# Binder edits against a Corynebacterium winged helix-turn-helix regulator

The target was a winged helix-turn-helix transcriptional regulator from Corynebacterium.

Target sequence: MENSSYGNELESRLQALEERVAQLETSIPETASNPPLDSNAGEKFWAIEELASEDIPNGSVIFAGISRLPSGEEVSYQWQRTTDFLRTTEWDIHFARLAAISHPIRGKIAQRLLHGPMSIHKFVEEEIVSSIGAAYHHCGELEKAGWIIKEGKGIYRLAPARIIPLLTIIAATEGH

Starting binder sequence: SVEVEFKGRTVNLDQLVEDLSPDAPDEQIYLSVSNDGDEVTIVIGPITEVKDDGTVSFTATIDVNGDEKTFDLEAKLPSN

Folding the sequences together gives this model.
């Protein structure tokens, strides 16, 4: 980056900001350090306001969703745990379940199943999986990890209790 | 396997039971599935008792198209 008048102005702004922060720190009582909340903040950020009101030591994590799937099925799910619970629980089984869904082929299978139940043969016909044997293998791995269940002879669907958790995981991994 | 019969249906609770934890006994989990005006809603939890052998007692409130019933159930939770 060129050393320019813009760089000099940035340094001046930083110094002025530092002086303003120091001045605020000397003039604000400890008990008044929080800014006033927007009167409508609770309606806009309702989940955070509710979690704060629960007065849980070290906080809590919640996820919830309502999704209308292309099949016409609507699924709702809500789940919450304290941060302390999540921090201290054993993670190995959770990462094993994530590993099952994170495989590129199994991810495509799960994404396809958002559109409804599917037979093993359809995964091959749509070129999601290269062979019938590979389709059985990958569906078996997903089923062992609890992501999919059988709905009939050779037909799989996403487990209803895992749909919103799956979408939550995808949303949480968005690139930023 | 944890199942109940209600309103002519077999309702399987296995995956929701997996979401229960004896270390968070007061928590509840909500699942609802609807299609073409047919709706099943399940609220599982709280855990009401944890026995020495790892068996938990818990509630499941199941609503089928507006008809609601609460069941008192037991299950052995999977070890982690």
């Amino acid at each position: 980056m060129e050393n320019s008048s813009y760089g000099n102005e940035l340094e001046s702004r930083l110094q002025a900001l530092e002086e303003r922060v120091a001045q605020l720190e000397t003039s604000i009582p400890e008990t008044a350090s929080n800014p006033p909340l927007d009167s409508n903040a609770g309606e806009k950020f309702w989940a955070i306001e509710e979690l704060a009101s629960e007065d849980i030591p070290n906080g809590s994590v919640i996820f919830a969703g309502i999704s209308r799937l292309p099949s016409g099925e609507e699924v709702s799910y809500q789940w919450q745990r304290t941060t302390d619970f999540l921090r201290t629980t054993e993670w190995d089984i959770h990462f094993a379940r994530l590993a099952a869904i994170s495989h590129p082929i199994r991810g495509k299978i799960a994404q396809r199943l958002l559109h409804g139940p599917m037979s093993i043969h359809k995964f091959v016909e749509e070129e999601i999986v290269s062979s019938i044997g590979a389709a059985y293998h990958h569906c078996g791995e997903l089923e062992k990890a609890g992501w999919i269940i059988k709905e009939g002879k050779g037909i799989y669907r996403l487990a209803p209790a895992r749909i919103i958790p799956l979408l939550t995981i995808i949303a949480a991994t968005e690139g930023h | 396997s944890v199942e109940v019969e209600f309103k002519g249906r077999t309702v399987n609770l296995d995956q929701l039971v997996e979401d229960l934890s004896p270390d968070a006994p007061d928590e509840q989990i909500y699942l609802s599935v609807s299609n073409d005006g047919d709706e099943v809603t399940i609220v599982i939890g709280p855990i009401t008792e944890v026995k020495d052998d790892g068996t938990v007692s818990f509630t499941a409130t199941i609503d089928v198209n507006g008809d609601e019933k609460t069941f008192d159930l037991e299950a052995k939770l999977p070890s982690n």

None of these binders was made or assayed, so all structures and binding effects are computed predictions.

## The binder strand and the loop before it

The first design applied S32T to the starting baseline, where binder S32 formed a backbone hydrogen bond with target S76. Predicted association was strongly disfavored. T32 kept that bond, so the contacts did not explain the loss.

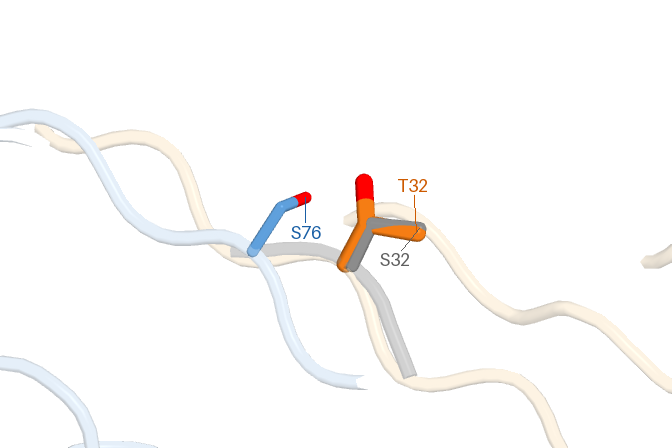
S32T beside target S76, with the old side chain gray, the new one orange and target residues blue. Only one of the repeated predictions is pictured each time, with dashes for its possible hydrogen bonds; the text follows the consensus of the predictions, so the two can differ.

D23R replaced a loop aspartate that rested on target F85. Once it was introduced, the binder was predicted to be tighter, and this design became the baseline. R23 still lay against target F85 but also hydrogen-bonded to its backbone and to T88 and T89, and packed on T89. Arginine's reach and hydrogen-bond donors probably suited this cluster of oxygen atoms.

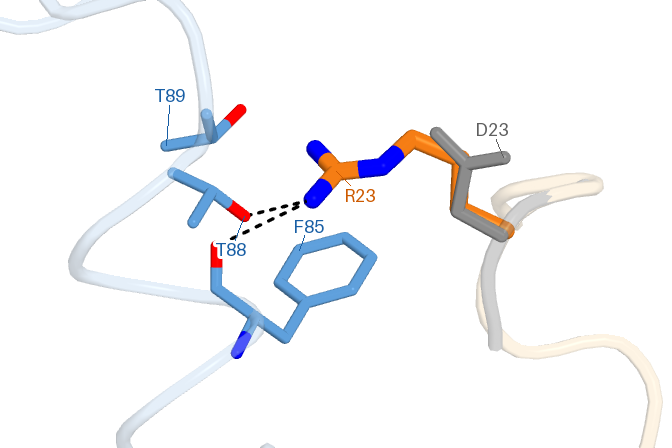
D23R with target F85, T88 and T89.

L16A, E27Y and Y30R came together. Binder L16 had contacted target A161, E27 had grazed target Q80 and R81, and Y30 had packed on target S76 while pairing with the Q78 backbone. The variant was modelled as far looser than the baseline. The binder shifted, its A16 hardly reached target A161, and its A24 left target R81. Lost packing may have outweighed the new contacts, Y27 against target Q80 and an R30 hydrogen bond to target S76.

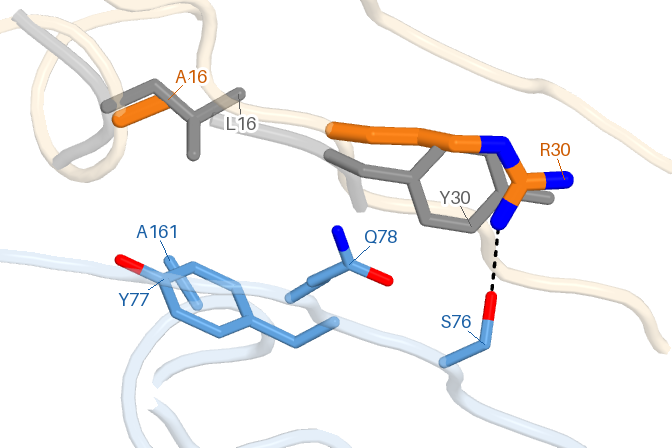
Y30R and L16A with target S76, Y77, Q78 and A161.

I29V shortened a strand residue lying against target Y77 and W79. This binder was predicted to engage the target about as tightly as the baseline, and the edit was not kept. V29 retained only target Y77, suggesting that the extra methyl group mattered little.

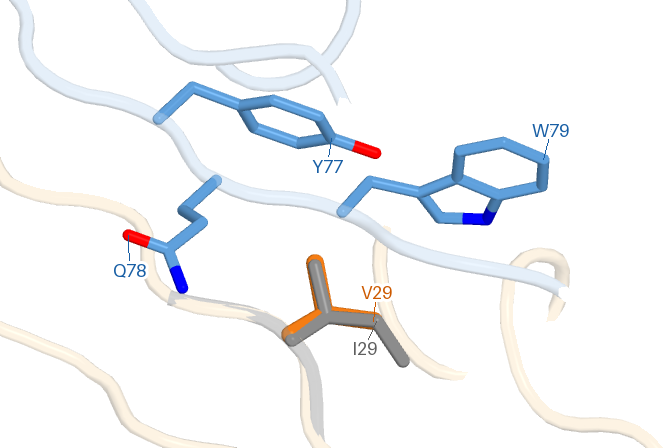
I29V with target Y77, Q78 and W79.

Q28K changed a loop residue that only brushed target Q78. Under this edit, predicted affinity fell sharply. K28 made no lasting target contact, and losing so marginal a contact did not account for the drop.

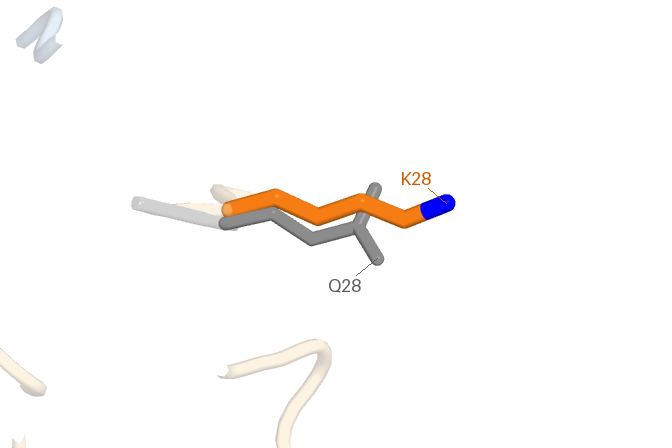
Q28K, with no target residue near enough to draw.

R23E replaced the arginine bonded to target F85, T88 and T89. The resulting complex was predicted to be weaker than the baseline. E23 kept only the packing on target F85, probably because a carboxylate cannot donate hydrogen bonds as arginine does.

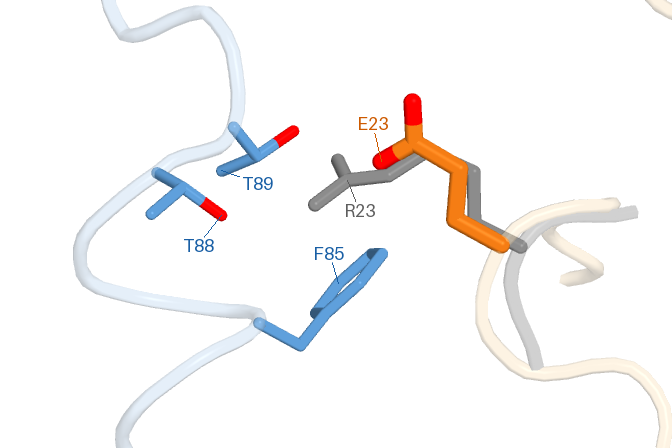
R23E with target F85, T88 and T89.

## The strand and outlying loops

The next design combined L20I, S34K and S79F. Binder L20 had skimmed target R81, S34 had paired with the target E74 backbone, and S79 had no stable contact. Predicted association was favored, and all three edits entered the baseline. I20 and K34 kept the earlier contacts, while binder F79 packed on target I93. That hydrophobic contact may have helped, as may a positive charge near target E74, but neither was isolated.

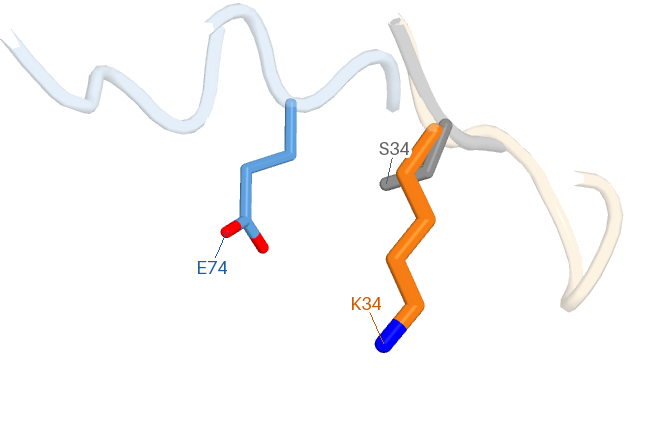
S34K with target E74.

R23H, A24I, Y30A and F79Y altered the binder residues touching, respectively, target F85, T88 and T89; R81 and F85; S76 and Q78; and I93. With these introduced, the binder was predicted to be much weaker. H23 lost the hydrogen bonds, I24 lost target F85, and A30 barely met the target strand, while Y79 stayed on target I93. These losses apparently outweighed gains elsewhere, including a salt bridge from binder E27 to target R81.

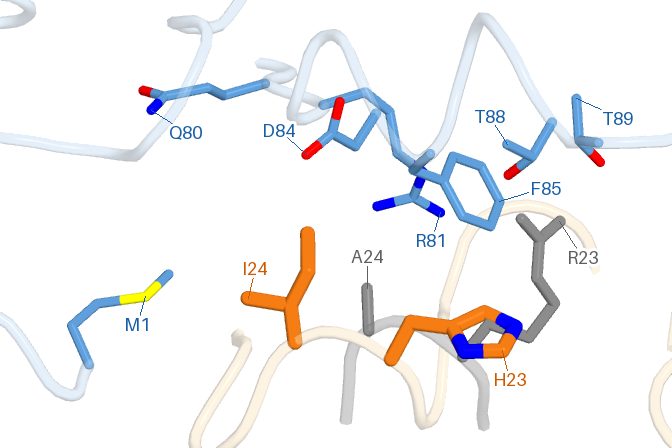
R23H and A24I with target M1, Q80, R81, D84, F85, T88 and T89.

D26G, I29V, I44L and N80T followed. Of the original residues, only binder I29 touched the target steadily, at Y77 in this baseline. The variant was modelled as tighter and became the new baseline. V29 contacted target Y77 and W79, and binder D19 gained packing and a backbone hydrogen bond with target W79. Since I29V alone had been neutral earlier, the other edits, still without steady contacts, may have acted through the binder's conformation.

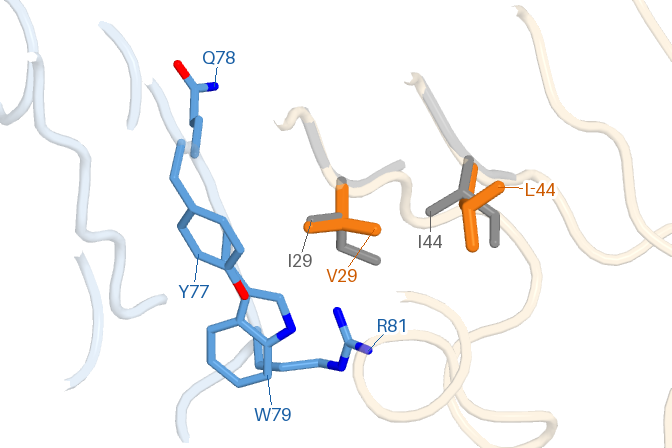
I29V and I44L with target Y77, Q78, W79 and R81.

## The binder helix and strand pairing

Q15G, D19E, Y30R and K34D spanned helix and strand. Binder Q15 had rested on target I149 and A159, and D19 had bonded to target Y77, W79, R81 and R162. Binder Y30 and K34 had paired with target Q78 and E74. This binder was predicted to engage far less tightly than the baseline. Its position shifted, G15 gave up the packing, and E19 lost the hydrogen bonds to target Y77 and W79. R30 hydrogen-bonded to target S76, but D34 placed a like charge beside target E74. The losses and the repulsion could each have contributed.

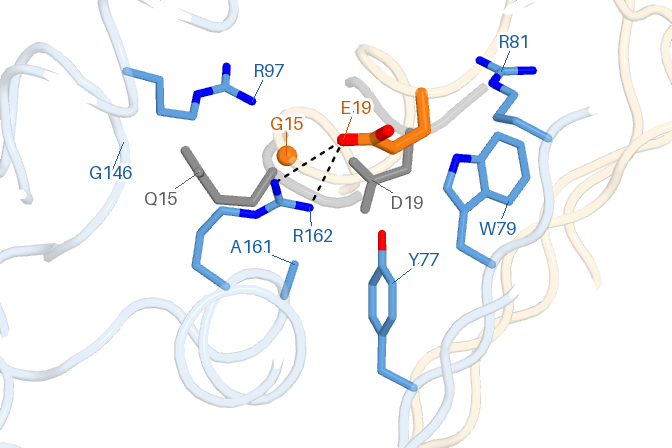
D19E and Q15G with target Y77, W79, R81, R97, G146, A161 and R162.

S32Y enlarged the serine paired with target S76. Predicted affinity went down. Y32 kept the backbone bond and added packing on target S76, but binder L31 lost target Y77. Together with S32T, this suggested that the position tolerates added bulk poorly.

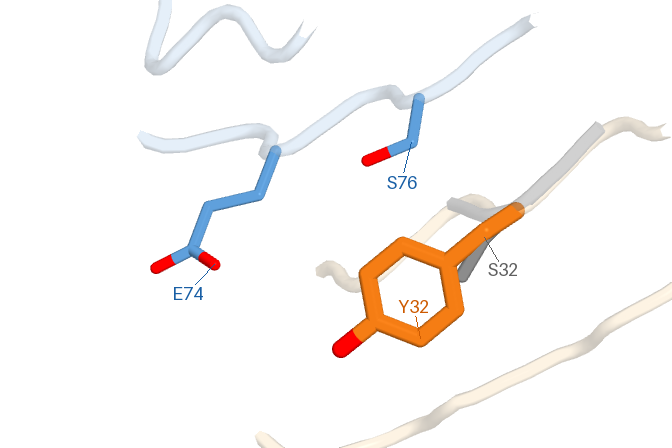
S32Y with target E74 and S76.

L31Y, V33F and K34Y put aromatic rings along the strand. Binder L31 had sat against target Y77, P160 and A161, V33 had grazed target E73, E74 and P160, and K34 had paired with target E74. The complex was predicted to be far weaker than the baseline. No reliable binding arrangement emerged, so crowding by the rings remained only a possible cause.

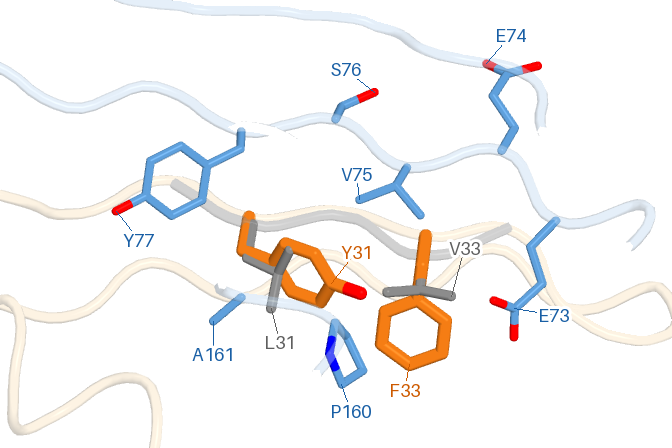
L31Y and V33F, overlaid on the earlier design's pose, with target E73, E74, V75, S76, Y77, P160 and A161.

## The central loop and neighboring helix and strand contacts

E27Y replaced a glutamate in light contact with target Q80 and R81. Predicted association was disfavored relative to the baseline. Y27 found no steady partner, and although binder Q28 gained a hydrogen bond to target R81, R23 lost target T89 and A24 lost target F85. The edit probably disturbed how the loop sat.

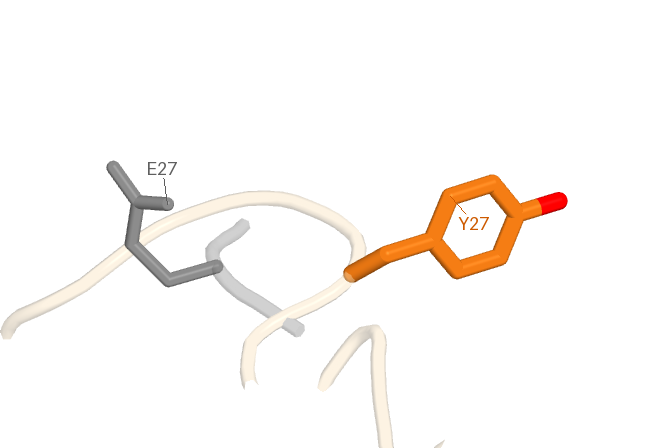
E27Y, with the old binder overlaid on the new pose and no target residue near enough to draw.

Q15G, I20L, R23D and Y30K came next. Binder Q15 had contacted target I149 and A159, and I20 had skimmed target R81. R23 had held target F85, T88 and T89, and Y30 had lain along target S76 and Q78. Once edited, the binder was predicted to be much weaker. L20 behaved like I20, but G15 hardly touched the target, D23 kept only target F85, and K30 lost target S76. Returning to aspartate at position 23 probably explained part of the decline.

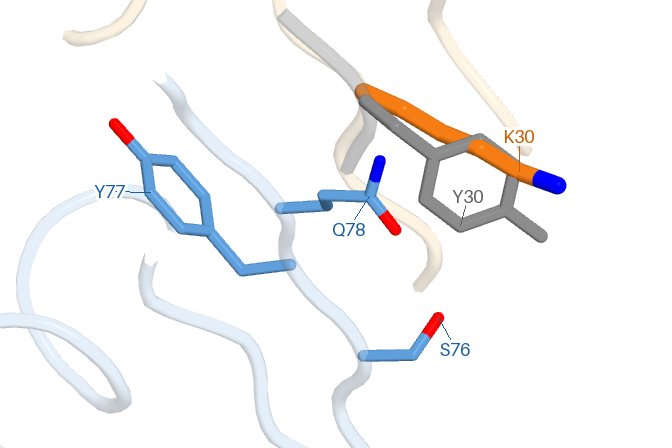
Y30K with target S76, Y77 and Q78.

R23M, E27A and K34Y changed the residues facing, respectively, target F85, T88 and T89; Q80 and R81; and E74. The variant was modelled as far looser than the baseline. Y34 added packing on target E74 and A27 just reached target R81, but M23 kept only target F85, and binder F79 left target I93. Methionine is long but lacks arginine's donors, which suggested that length alone was insufficient.

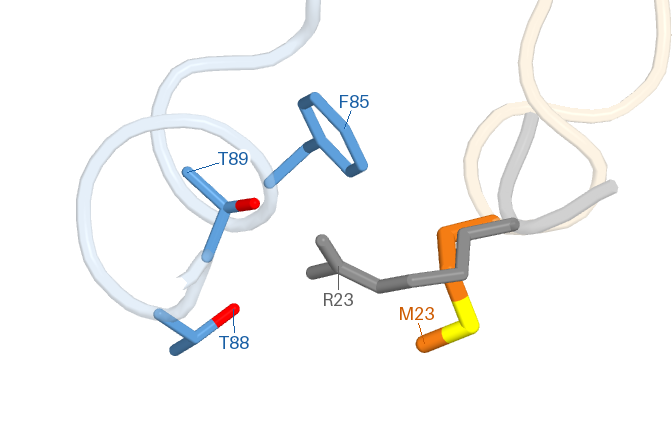
R23M with target F85, T88 and T89.

E18Q, L31R and N35Q were then combined. Binder E18 had formed a salt bridge with target R97, L31 had contacted target Y77, P160 and A161, and N35 had touched target E73. This binder was predicted to engage much less tightly. Q18 lost the bridge, while R31 and Q35 kept their neighbors. The missing ion pair and a charge in a largely nonpolar patch were both plausible causes.

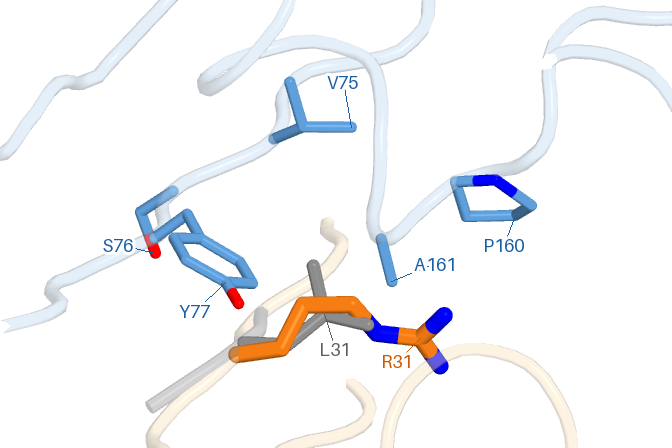
L31R with target V75, S76, Y77, P160 and A161.

I20L, A24N and L31V altered a light contact with target R81, packing on target R81 and F85, and packing on target Y77, P160 and A161, respectively. Predicted affinity dropped steeply. The binder could not be placed with confidence, so any explanation, such as valine underfilling the leucine site, remained tentative.

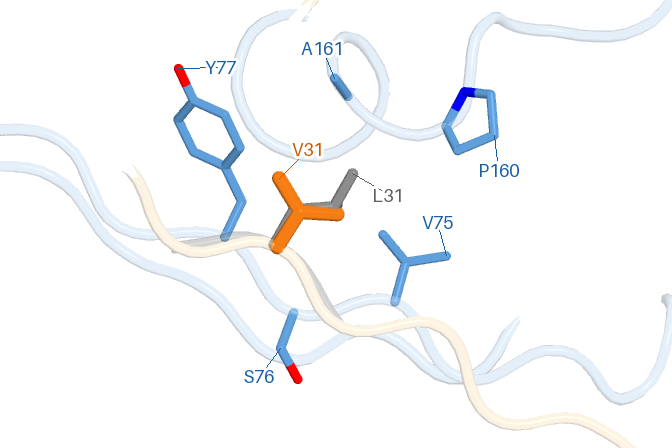
L31V with target V75, S76, Y77, P160 and A161.

Q15Y replaced the helix glutamine lying on target I149 and A159. The complex was predicted to be weaker than the baseline. Y15 packed on target P160 and A161 instead, and binder D19 lost its packing on target W79. The ring may have fitted the glutamine's site poorly.

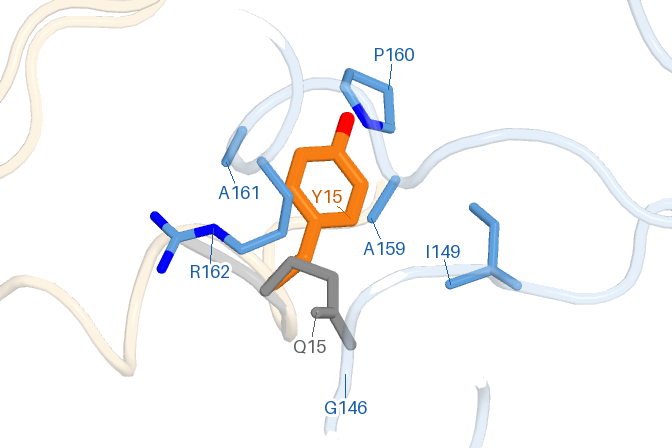
Q15Y with target G146, I149, A159, P160, A161 and R162.

## The whole interface

The best design carried L20I, D23R, D26G, I29V, S34K, I44L, S79F and N80T. It was predicted to bind far better than the starting binder, with a confidently modelled interface.

Final binder sequence: SVEVEFKGRTVNLDQLVEDISPRAPGEQVYLSVKNDGDEVTIVLGPITEVKDDGTVSFTATIDVNGDEKTFDLEAKLPFT

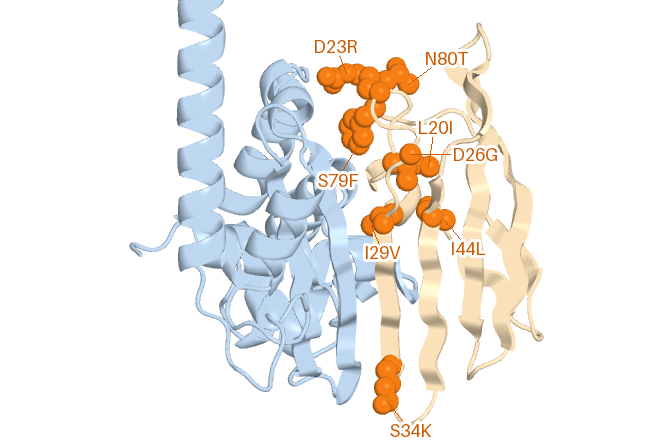
The final complex, with the target pale blue, the binder pale orange and side chains differing from the start as orange spheres.

The predictions favored a binder strand pairing through Y30, S32 and K34 with the backbone of target Q78, S76 and E74. Position 32 did best as a small serine, and position 29 accepted valine or isoleucine against target Y77. In the loop, they favored arginine at 23, hydrogen-bonding to target F85, T88 and T89. In the helix, glutamine at 15 suited target I149 and A159 better than tyrosine did.

Other preferences rested on combined edits and were less certain. These were acidic E18 and D19 opposite target R97 and R162, small A24 against target R81 and F85, and aromatic Y30 over target S76. They also included leucine at 31 against target Y77, P160 and A161, and phenylalanine at 79 against target I93.

The predictions argued against larger side chains at binder position 32, replacing R23, tyrosine at 15 or 27, and lysine at 28. More tentatively, they disfavored replacing L31 or placing an acid at 34 beside target E74.